The target was a cold-shock DNA-binding domain protein from Hirschia, possibly represented by only part of the full protein. The site covered by the starting design combined exposed aromatic side chains on strands with charged and nonpolar residues on nearby helices and loops.

Target sequence: MEQGSNEATNNEVPKVSISGRVKWFDSVKGFGFIIPDDGLDGQEALLHISILREFGVEQVVEGMLISCDVVKRERGYQVTEVKSLEGGEVVVAPVNAEREAVLIKWFNRTKGYGFVHRVGEVEDIFLHMVTLRKAGLEEAEPGQKVWVTIGKGPKGSYVVDASLEP

Starting design, a helical minibinder of 90 residues: SSEEEREEYYRKELENAKIEYAGLYDFIELMGADEAGVLLTAAVGMSELIQILDEIIENAPPEIREKAKKLKEEYLPGFVDTVMEARALQ

The predicted pose of the binder on its target:
Amino acid sequence: MEQGSNEATNNEVPKVSISGRVKWFDSVKGFGFIIPDDGLDGQEALLHISILREFGVEQVVEGMLISCDVVKRERGYQVTEVKSLEGGEVVVAPVNAEREAVLIKWFNRTKGYGFVHRVGEVEDIFLHMVTLRKAGLEEAEPGQKVWVTIGKGPKGSYVVDASLEP
Amino acid sequence: SSEEEREEYYRKELENAKIEYAGLYDFIELMGADEAGVLLTAAVGMSELIQILDEIIENAPPEIREKAKKLKEEYLPGFVDTVMEARALQ
């Protein structure tokens, strides 16, 4: 029955309160970073949209003043609670990624991914089902056309982002 | 119909989220765990799945909401680590 007497040490994940500014926030990706005014040894804290929604907002913009609690995770700091937001101007980020047309080849529903290929080409390009879901496709049919941005990795090409429109 | 169909729908949504989340780790392994673009692409997917868990938390029957809350607590740290690893490679 020692939980109450050791409540401060019971978790082992200390919270730190900081103030800072939104470095950037990408509402499509659903996360961004906070630059602390002081503390965290100059490290930035990751802010996920789910934490913003607990505070009652759907987005923030670069330069907004923020007061928040953070915790140290294995590889960096995470915002766990937003306490206040103020200031900043809305910045419309340009959407200038060049998209190209590809066709759905197939999916493996057991693994949640599949492949696409450019029209008239045989190269398989990896596509995770979450990317299609984000683009608004609940079902992907072989031969269906989508517009994508493609990244190249050492083991092949993969879809970075997808859209139903060019 | 009504309540049973709604419960089954959200139960399946929760199970699909688990499968898709595990598939993002398969993506990382298959396409290159030491490549920042691969890790960032996976992190965006993880972010989307966490948002799906939020929708389940908001709308599902109570038992399923509690399961989704536990998964979010489990998945959020892995998402953070994935983003941070990608940044370290840049």
């Amino acid at each position: 029955m020692e939980q109450g007497s050791n409540e401060a040490t019971n978790n082992e994940v200390p919270k730190v309160s900081i103030s800072g500014r939104v470095k950037w926030f990408d509402s499509v990706k659903g996360f961004g970073f906070i630059i602390p005014d002081d503390g965290l040894d100059g490290q930035e804290a990751l802010l996920h949209i789910s934490i913003l929604r607990e505070f009652g907002v759907e987005q923030v913009v670069e330069g907004m003043l923020i007061s928040c609690d953070v915790v140290k995770r294995e590889r960096g700091y995470q915002v766990t609670e937003v306490k206040s937001l103020e200031g900043g101007e809305v910045v419309v980020a340009p959407v200038n990624a060049e998209r190209e047309a590809v066709l759905i080849k197939w999916f493996n529903r057991t693994k949640g991914y599949g492949f696409v290929h450019r029209v008239g080409e045989v190269e398989d390009i990896f596509l995770h089902m979450v990317t299609l879901r984000k683009a608004g496709l609940e079902e992907a049919e072989p031969g269906q056309k989508v517009w994508v941005t493609i990244g190249k990795g050492p083991k092949g090409s993969y879809v970075v982002d997808a859209s139903l429109e060019p | 119909s009504s309540e049973e169909e709604r419960e089954e729908y959200y139960r399946k949504e929760l199970e699909n989220a688990k499968i898709e989340y595990a598939g993002l780790y398969d993506f990382i392994e298959l396409m290159g765990a030491d490549e920042a673009g691969v890790l960032l692409t996976a992190a965006v997917g993880m972010s989307e799945l966490i948002q799906i868990l939020d929708e389940i938390i908001e709308n599902a029957p109570p038992e399923i909401r509690e399961k989704a809350k536990k998964l979010k607590e489990e998945y959020l740290p892995g998402f953070v680590d994935t983003v941070m690893e990608a940044r370290a490679l840049q």

All structures and outcomes described here were computed, and none was measured in an experiment. A script chose the replacements, and each trial was made from and compared with the baseline, the best design up to that point.

The first trial made F27W in binder helix 1, where the phenylalanine lay against target F126 and Y158. The modelled interface was about as good as before, and the baseline stayed. The binder shifted, and the tryptophan found no lasting partner, which suggested that the original aromatic contact was dispensable.

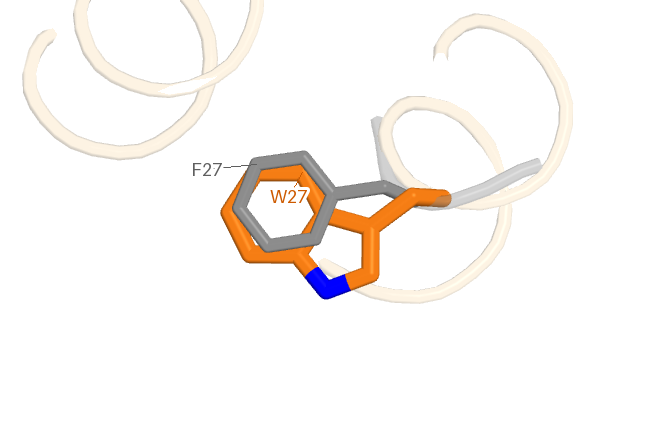
F27W, with the old binder laid onto the new pose, the old side chain gray and the new one orange; target residues, blue in close-ups, are too distant to be drawn here. Only one of the repeated predictions is pictured each time, with dashes for its possible hydrogen bonds; the description keeps to bonds found in a majority of the models.

Trial 2 combined I19V, E20D, L49K and D81L. Binder I19 grazed target R109 and T110, while E20 made a backbone hydrogen bond to target H128, touched V130 and formed a salt bridge with R133. Binder L49 also touched target V130, and D81 lay against target R75, hydrogen-bonding to its backbone near the like-charged E74. The modelled interface neither improved nor deteriorated, so the set was dropped. In a shifted pose, binder V19, D20 and K49 had no steady contacts, L81 rested on target R75, and binder V80 reached target L46. Relief of charge repulsion may have offset the losses.

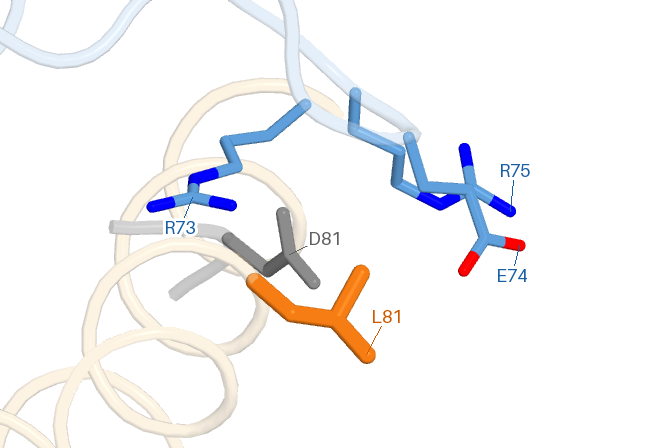
D81L beside target R73, E74 and R75.

Trial 3, I52V, shortened a helix 2 side chain that leaned on target R133. This left the modelled interface much the same and was not kept. Valine still reached R133, so the extra methyl group seemed unnecessary. Elsewhere, binder L24 gained target V130, and binder D81 let go of target R75.

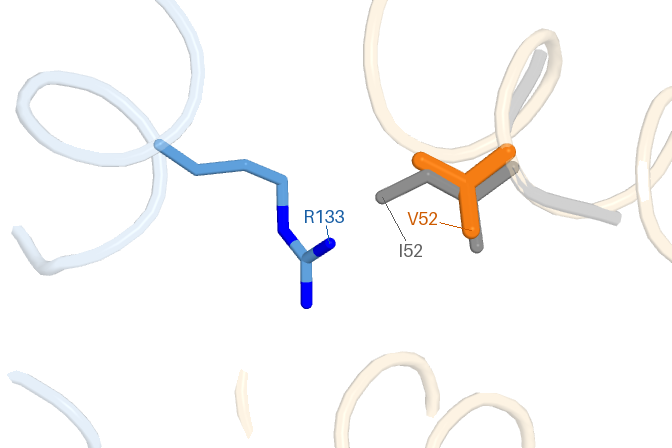
I52V beside target R133.

In trial 4 the replacements were V38Y, V44H, L76I and D81S. Binder V38 had packing and a backbone hydrogen bond with target Y158, and V44 touched target K29 and K134. Binder L76 sat against target H48 and Q78, and D81 against target R75. The modelled interface held level, and the baseline was unchanged. Binder H44 touched target K29 and hydrogen-bonded to the backbone of V28, while binder V80 gained target L46. However, binder Y38 had no stable contact, and I76 and S81 only brushed the target. Gains and losses may have cancelled.

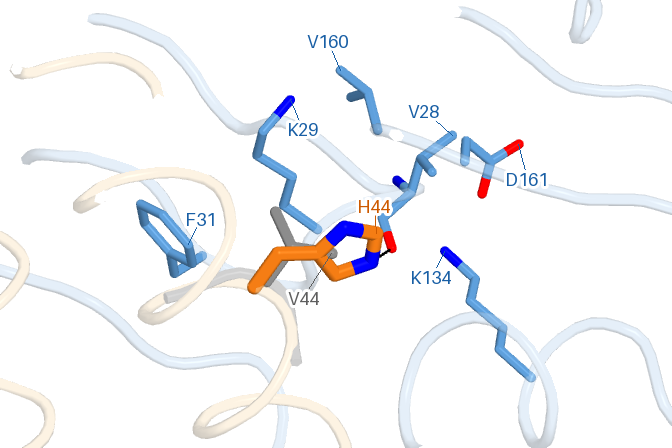
V44H among target V28, K29, F31, K134, V160 and D161.

Trial 5 made L76F alone, at the helix 3 leucine facing target H48 and Q78. The modelled interface improved, and this design became the baseline. Phenylalanine kept both partners, binder V80 gained target L46, and binder D81 lost its hydrogen bond to the backbone of target R75. A broad, flat ring probably fitted against the histidine and glutamine better than a branched side chain did.

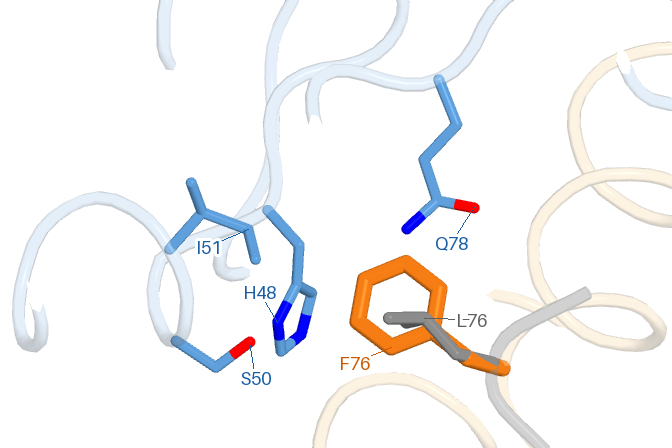
L76F with target H48, S50, I51 and Q78.

D54E, in trial 6, lengthened a helix 2 side chain that only skimmed target S50. There was no appreciable change in the modelled interface, and aspartate stayed. Glutamate packed against S50 but also approached the target's own E54, so repulsion may have cancelled the benefit. Contacts of binder S47 with target F31 and binder V80 with target L46 were also lost.

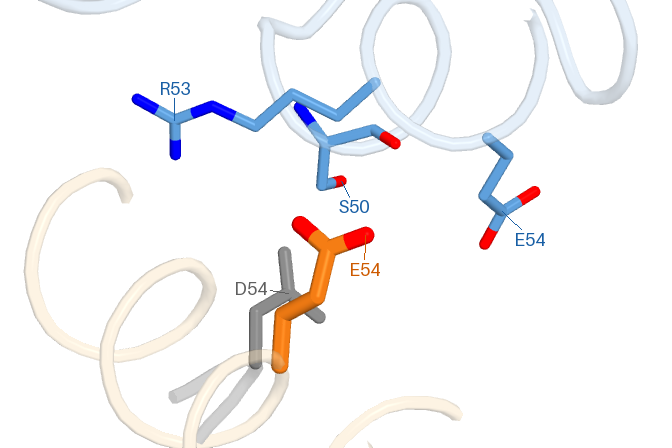
D54E near target S50, R53 and E54.

Trial 7 tested E35D in a binder loop resting on target P154. The modelled interface came out about even, and the replacement was set aside. Aspartate still touched the proline, suggesting that length mattered little there. A new hydrogen bond between the backbones of binder M31 and target K155 brought no evident advantage.

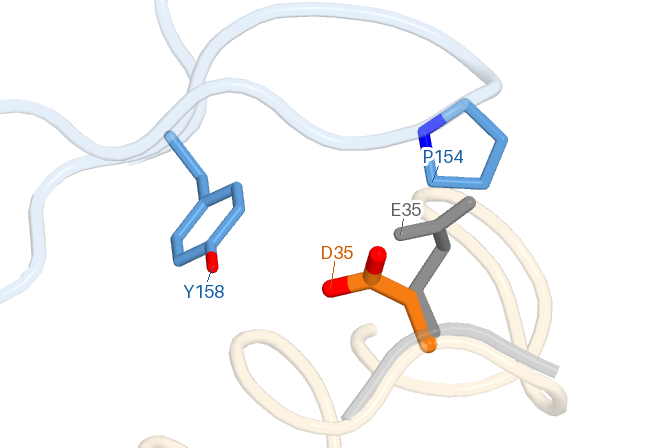
E35D with target P154 and Y158.

Trial 8 brought together E13Q, E20Q, F27L and E85L. Binder E13 and E20 both formed salt bridges with target R133, the former near target E138 and the latter also contacting target H128, M129 and V130. Binder F27 lay on target F126 and Y158, and E85 paired with target R75. The modelled interface deteriorated sharply, and the set was discarded. The binder could no longer be placed with confidence, so no new contacts could be read. Neutralizing the partners of the target's arginines was a plausible cause, although no replacement was isolated.

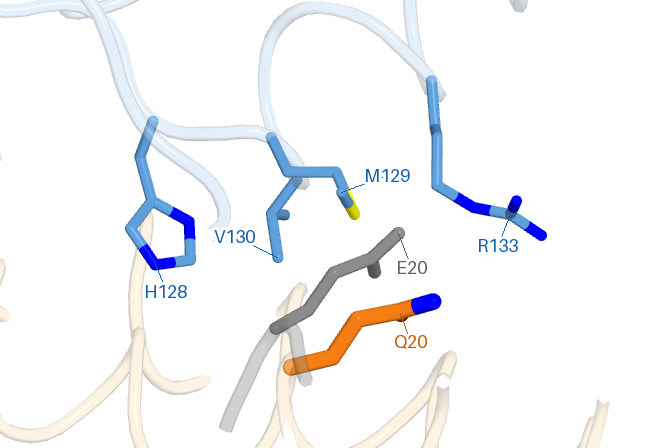
E20Q with target H128, M129, V130 and R133.

In trial 9, E48W replaced a helix 2 glutamate lying against target V130 and K134. The modelled interface improved, and the tryptophan was carried forward. It kept those partners, added target T131 and hydrogen-bonded to the backbone of target V28. The large indole probably suited this partly nonpolar patch better than a carboxylate, outweighing contacts lost by binder L24, L30 and V44.

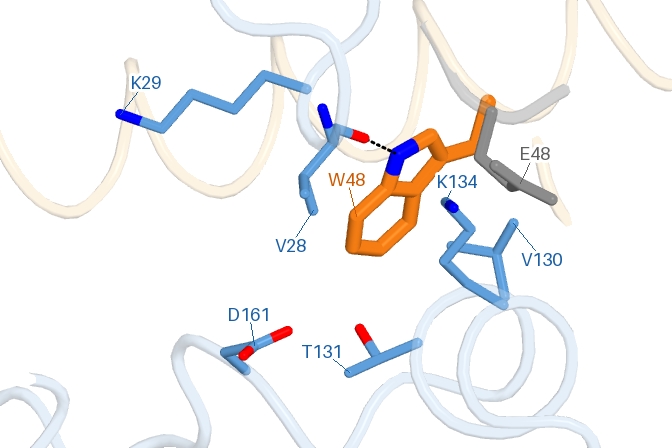
E48W among target V28, K29, V130, T131, K134 and D161.

Trial 10 made V80F in helix 3, where valine touched target L46, R73 and Q78. With it the modelled interface improved, giving a new baseline. The ring retained those neighbours and extended to target R75, G76 and Y77, apparently filling space that valine could not reach. Glycine, having no side chain, can let a ring approach the backbone closely. Binder M84 lost its contact with target G76, and binder D81 no longer sat close to target E74, which may also have helped.

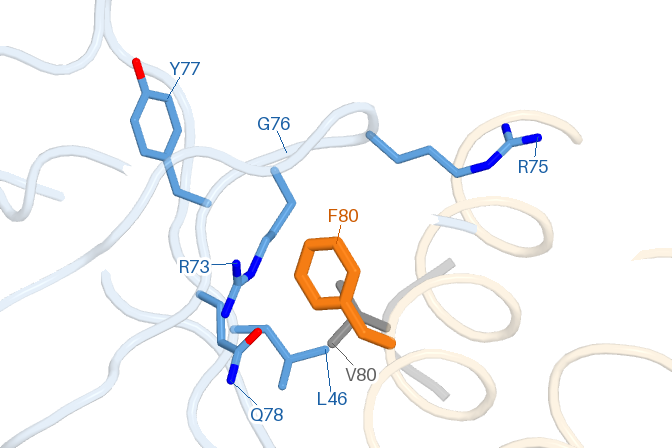
V80F with target L46, R73, R75, G76, Y77 and Q78.

Trial 11 combined E13D, Q51Y, D81W and R87M. Binder E13 paired with target R133, Q51 touched target I49, and D81 touched target R75. Binder R87 lay on target F33 and formed a salt bridge with E44, close to the like-charged K23. The modelled interface deteriorated greatly, and none was kept. No reliable pose emerged to explain the result. Lost salt bridges or crowding by the new aromatic side chains could each have contributed.

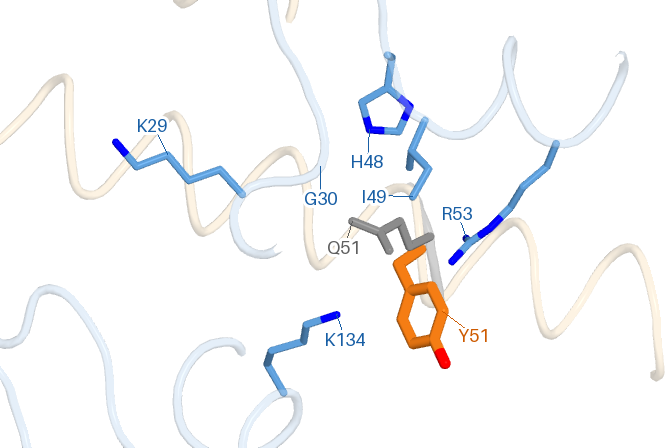
Q51Y, with the variant laid onto the earlier design's pose, among target K29, G30, H48, I49, R53 and K134.

Trial 12 consisted of N16M, D26E, F27Y and K70E. Binder N16 touched target M129, D26 grazed target Y113, F27 lay on target F126 and Y158, and K70 had no regular partner. The modelled interface improved, and all four entered the baseline. Binder M16 only brushed target R109, while E26, Y27 and E70 made no steady contact. Binder M31 and V38 also came away from target Y158. The contacts did not explain the gain, and no single replacement could be credited.

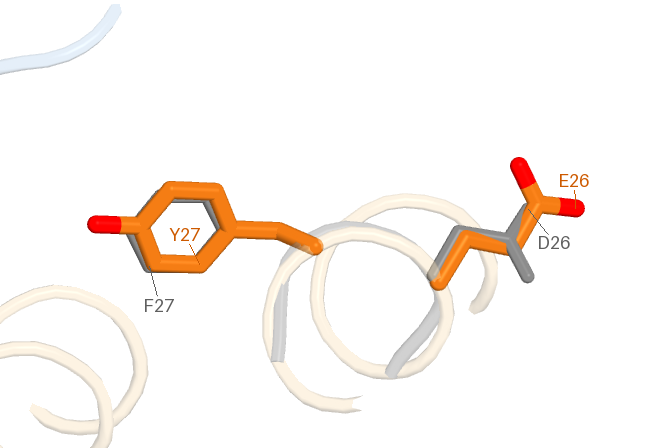
F27Y and D26E, with the old binder laid onto the new pose and no target residue near enough to draw.

In trial 13 the replacements were E55Q, F76Y, M84L and E85R. Binder E55 had no lasting contact, F76 faced target H48 and Q78, M84 touched target F33 and R75, and E85 formed a salt bridge with that arginine. The modelled interface deteriorated severely, so the baseline stood. Binder Q55 remained free and Y76 kept its partners, but L84 lost target F33, and R85 put a positive charge against target R75. The charge reversal and lost packing were likely contributors, despite a new salt bridge from binder D81 to R75. A cost from the tyrosine hydroxyl could not be excluded.

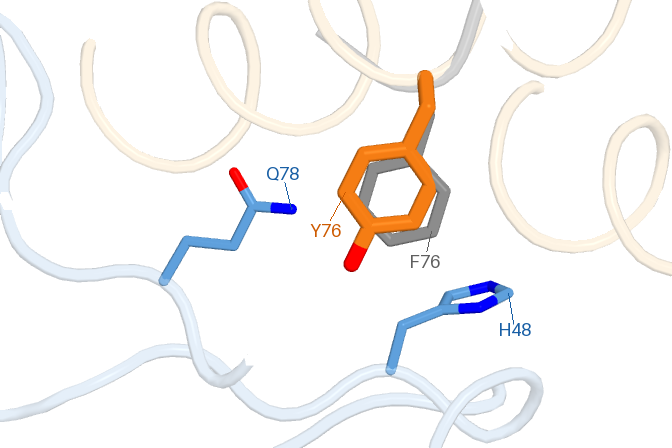
F76Y, with the old binder laid onto the new pose, beside target H48 and Q78.

Trial 14, F79D, changed a helix 3 ring nestled against target F31, L46 and H48. A large deterioration of the modelled interface followed, and phenylalanine was retained. The variant had no dependable placement on the target. Aspartate presumably removed nonpolar packing while introducing a charge that would be costly to bury there.

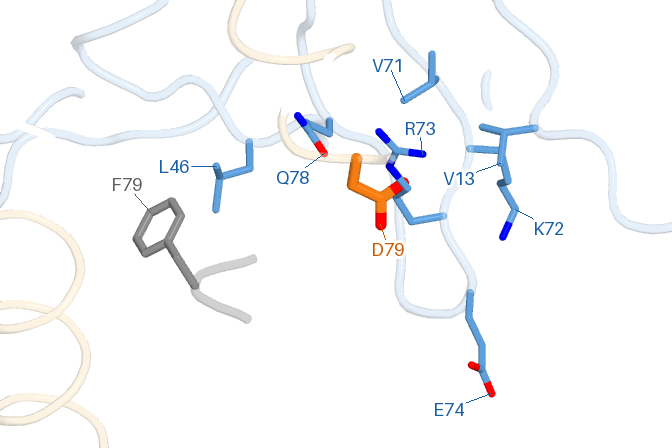
F79D, with the variant laid onto the earlier design's pose, and target V13, L46, V71, K72, R73, E74 and Q78.

Trial 15 made F76L, restoring the original leucine where the ring met target H48 and Q78. The modelled interface deteriorated markedly, and the reversal was rejected. Leucine touched only H48, and a new salt bridge between binder D81 and target R73 did not compensate. This supported the inference that the ring helped by spanning both target residues.

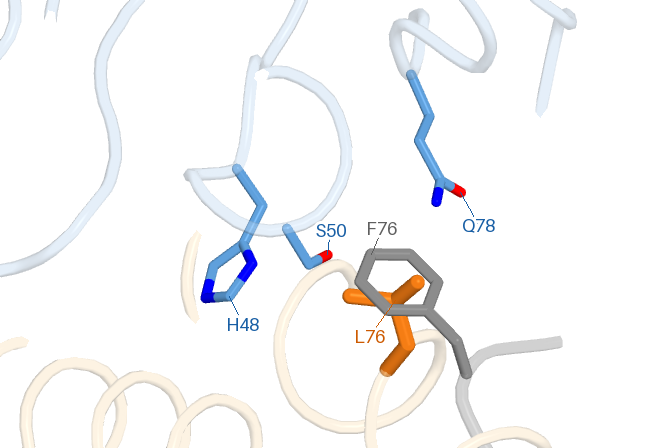
F76L with target H48, S50 and Q78.

The best design overall came from trial 12 and carried N16M, D26E, F27Y, E48W, K70E, L76F and V80F. Its modelled interface was greatly improved over the start and was predicted with confidence.

Final sequence: SSEEEREEYYRKELEMAKIEYAGLYEYIELMGADEAGVLLTAAVGMSWLIQILDEIIENAPPEIREKAKELKEEYFPGFFDTVMEARALQ

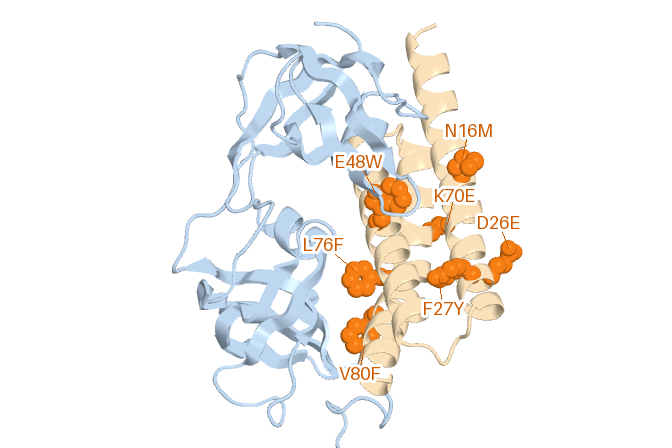
The whole final complex, with the target pale blue, the binder pale orange and side chains that differ from the start as orange spheres.

The predictions favored a binder whose helix 3 laid nonpolar side chains across the target's strands. The clearest preferences were for phenylalanine at binder position 76 against target H48 and Q78, at 79 against target F31, L46 and H48, and at 80 against target L46 and the stretch around G76. Binder V83 and M84 extended this surface to target F33, though neither was tested alone. On helix 2, tryptophan was favored at 48 beside target V130, while binder S47 and Q51 supplied hydrogen bonds and position 52 accepted isoleucine or valine.

Around that core, the predictions appeared to favor complementary charges, with binder E13 and E20 facing target R133, E85 facing target R75, and R87 facing target E44, although this evidence came only from combined replacements. Contacts with target F126 and Y158 seemed dispensable. The models argued against an acid at binder position 79, a return to leucine at 76 and, less certainly, removing several salt bridges at once or placing a positive charge beside target R75.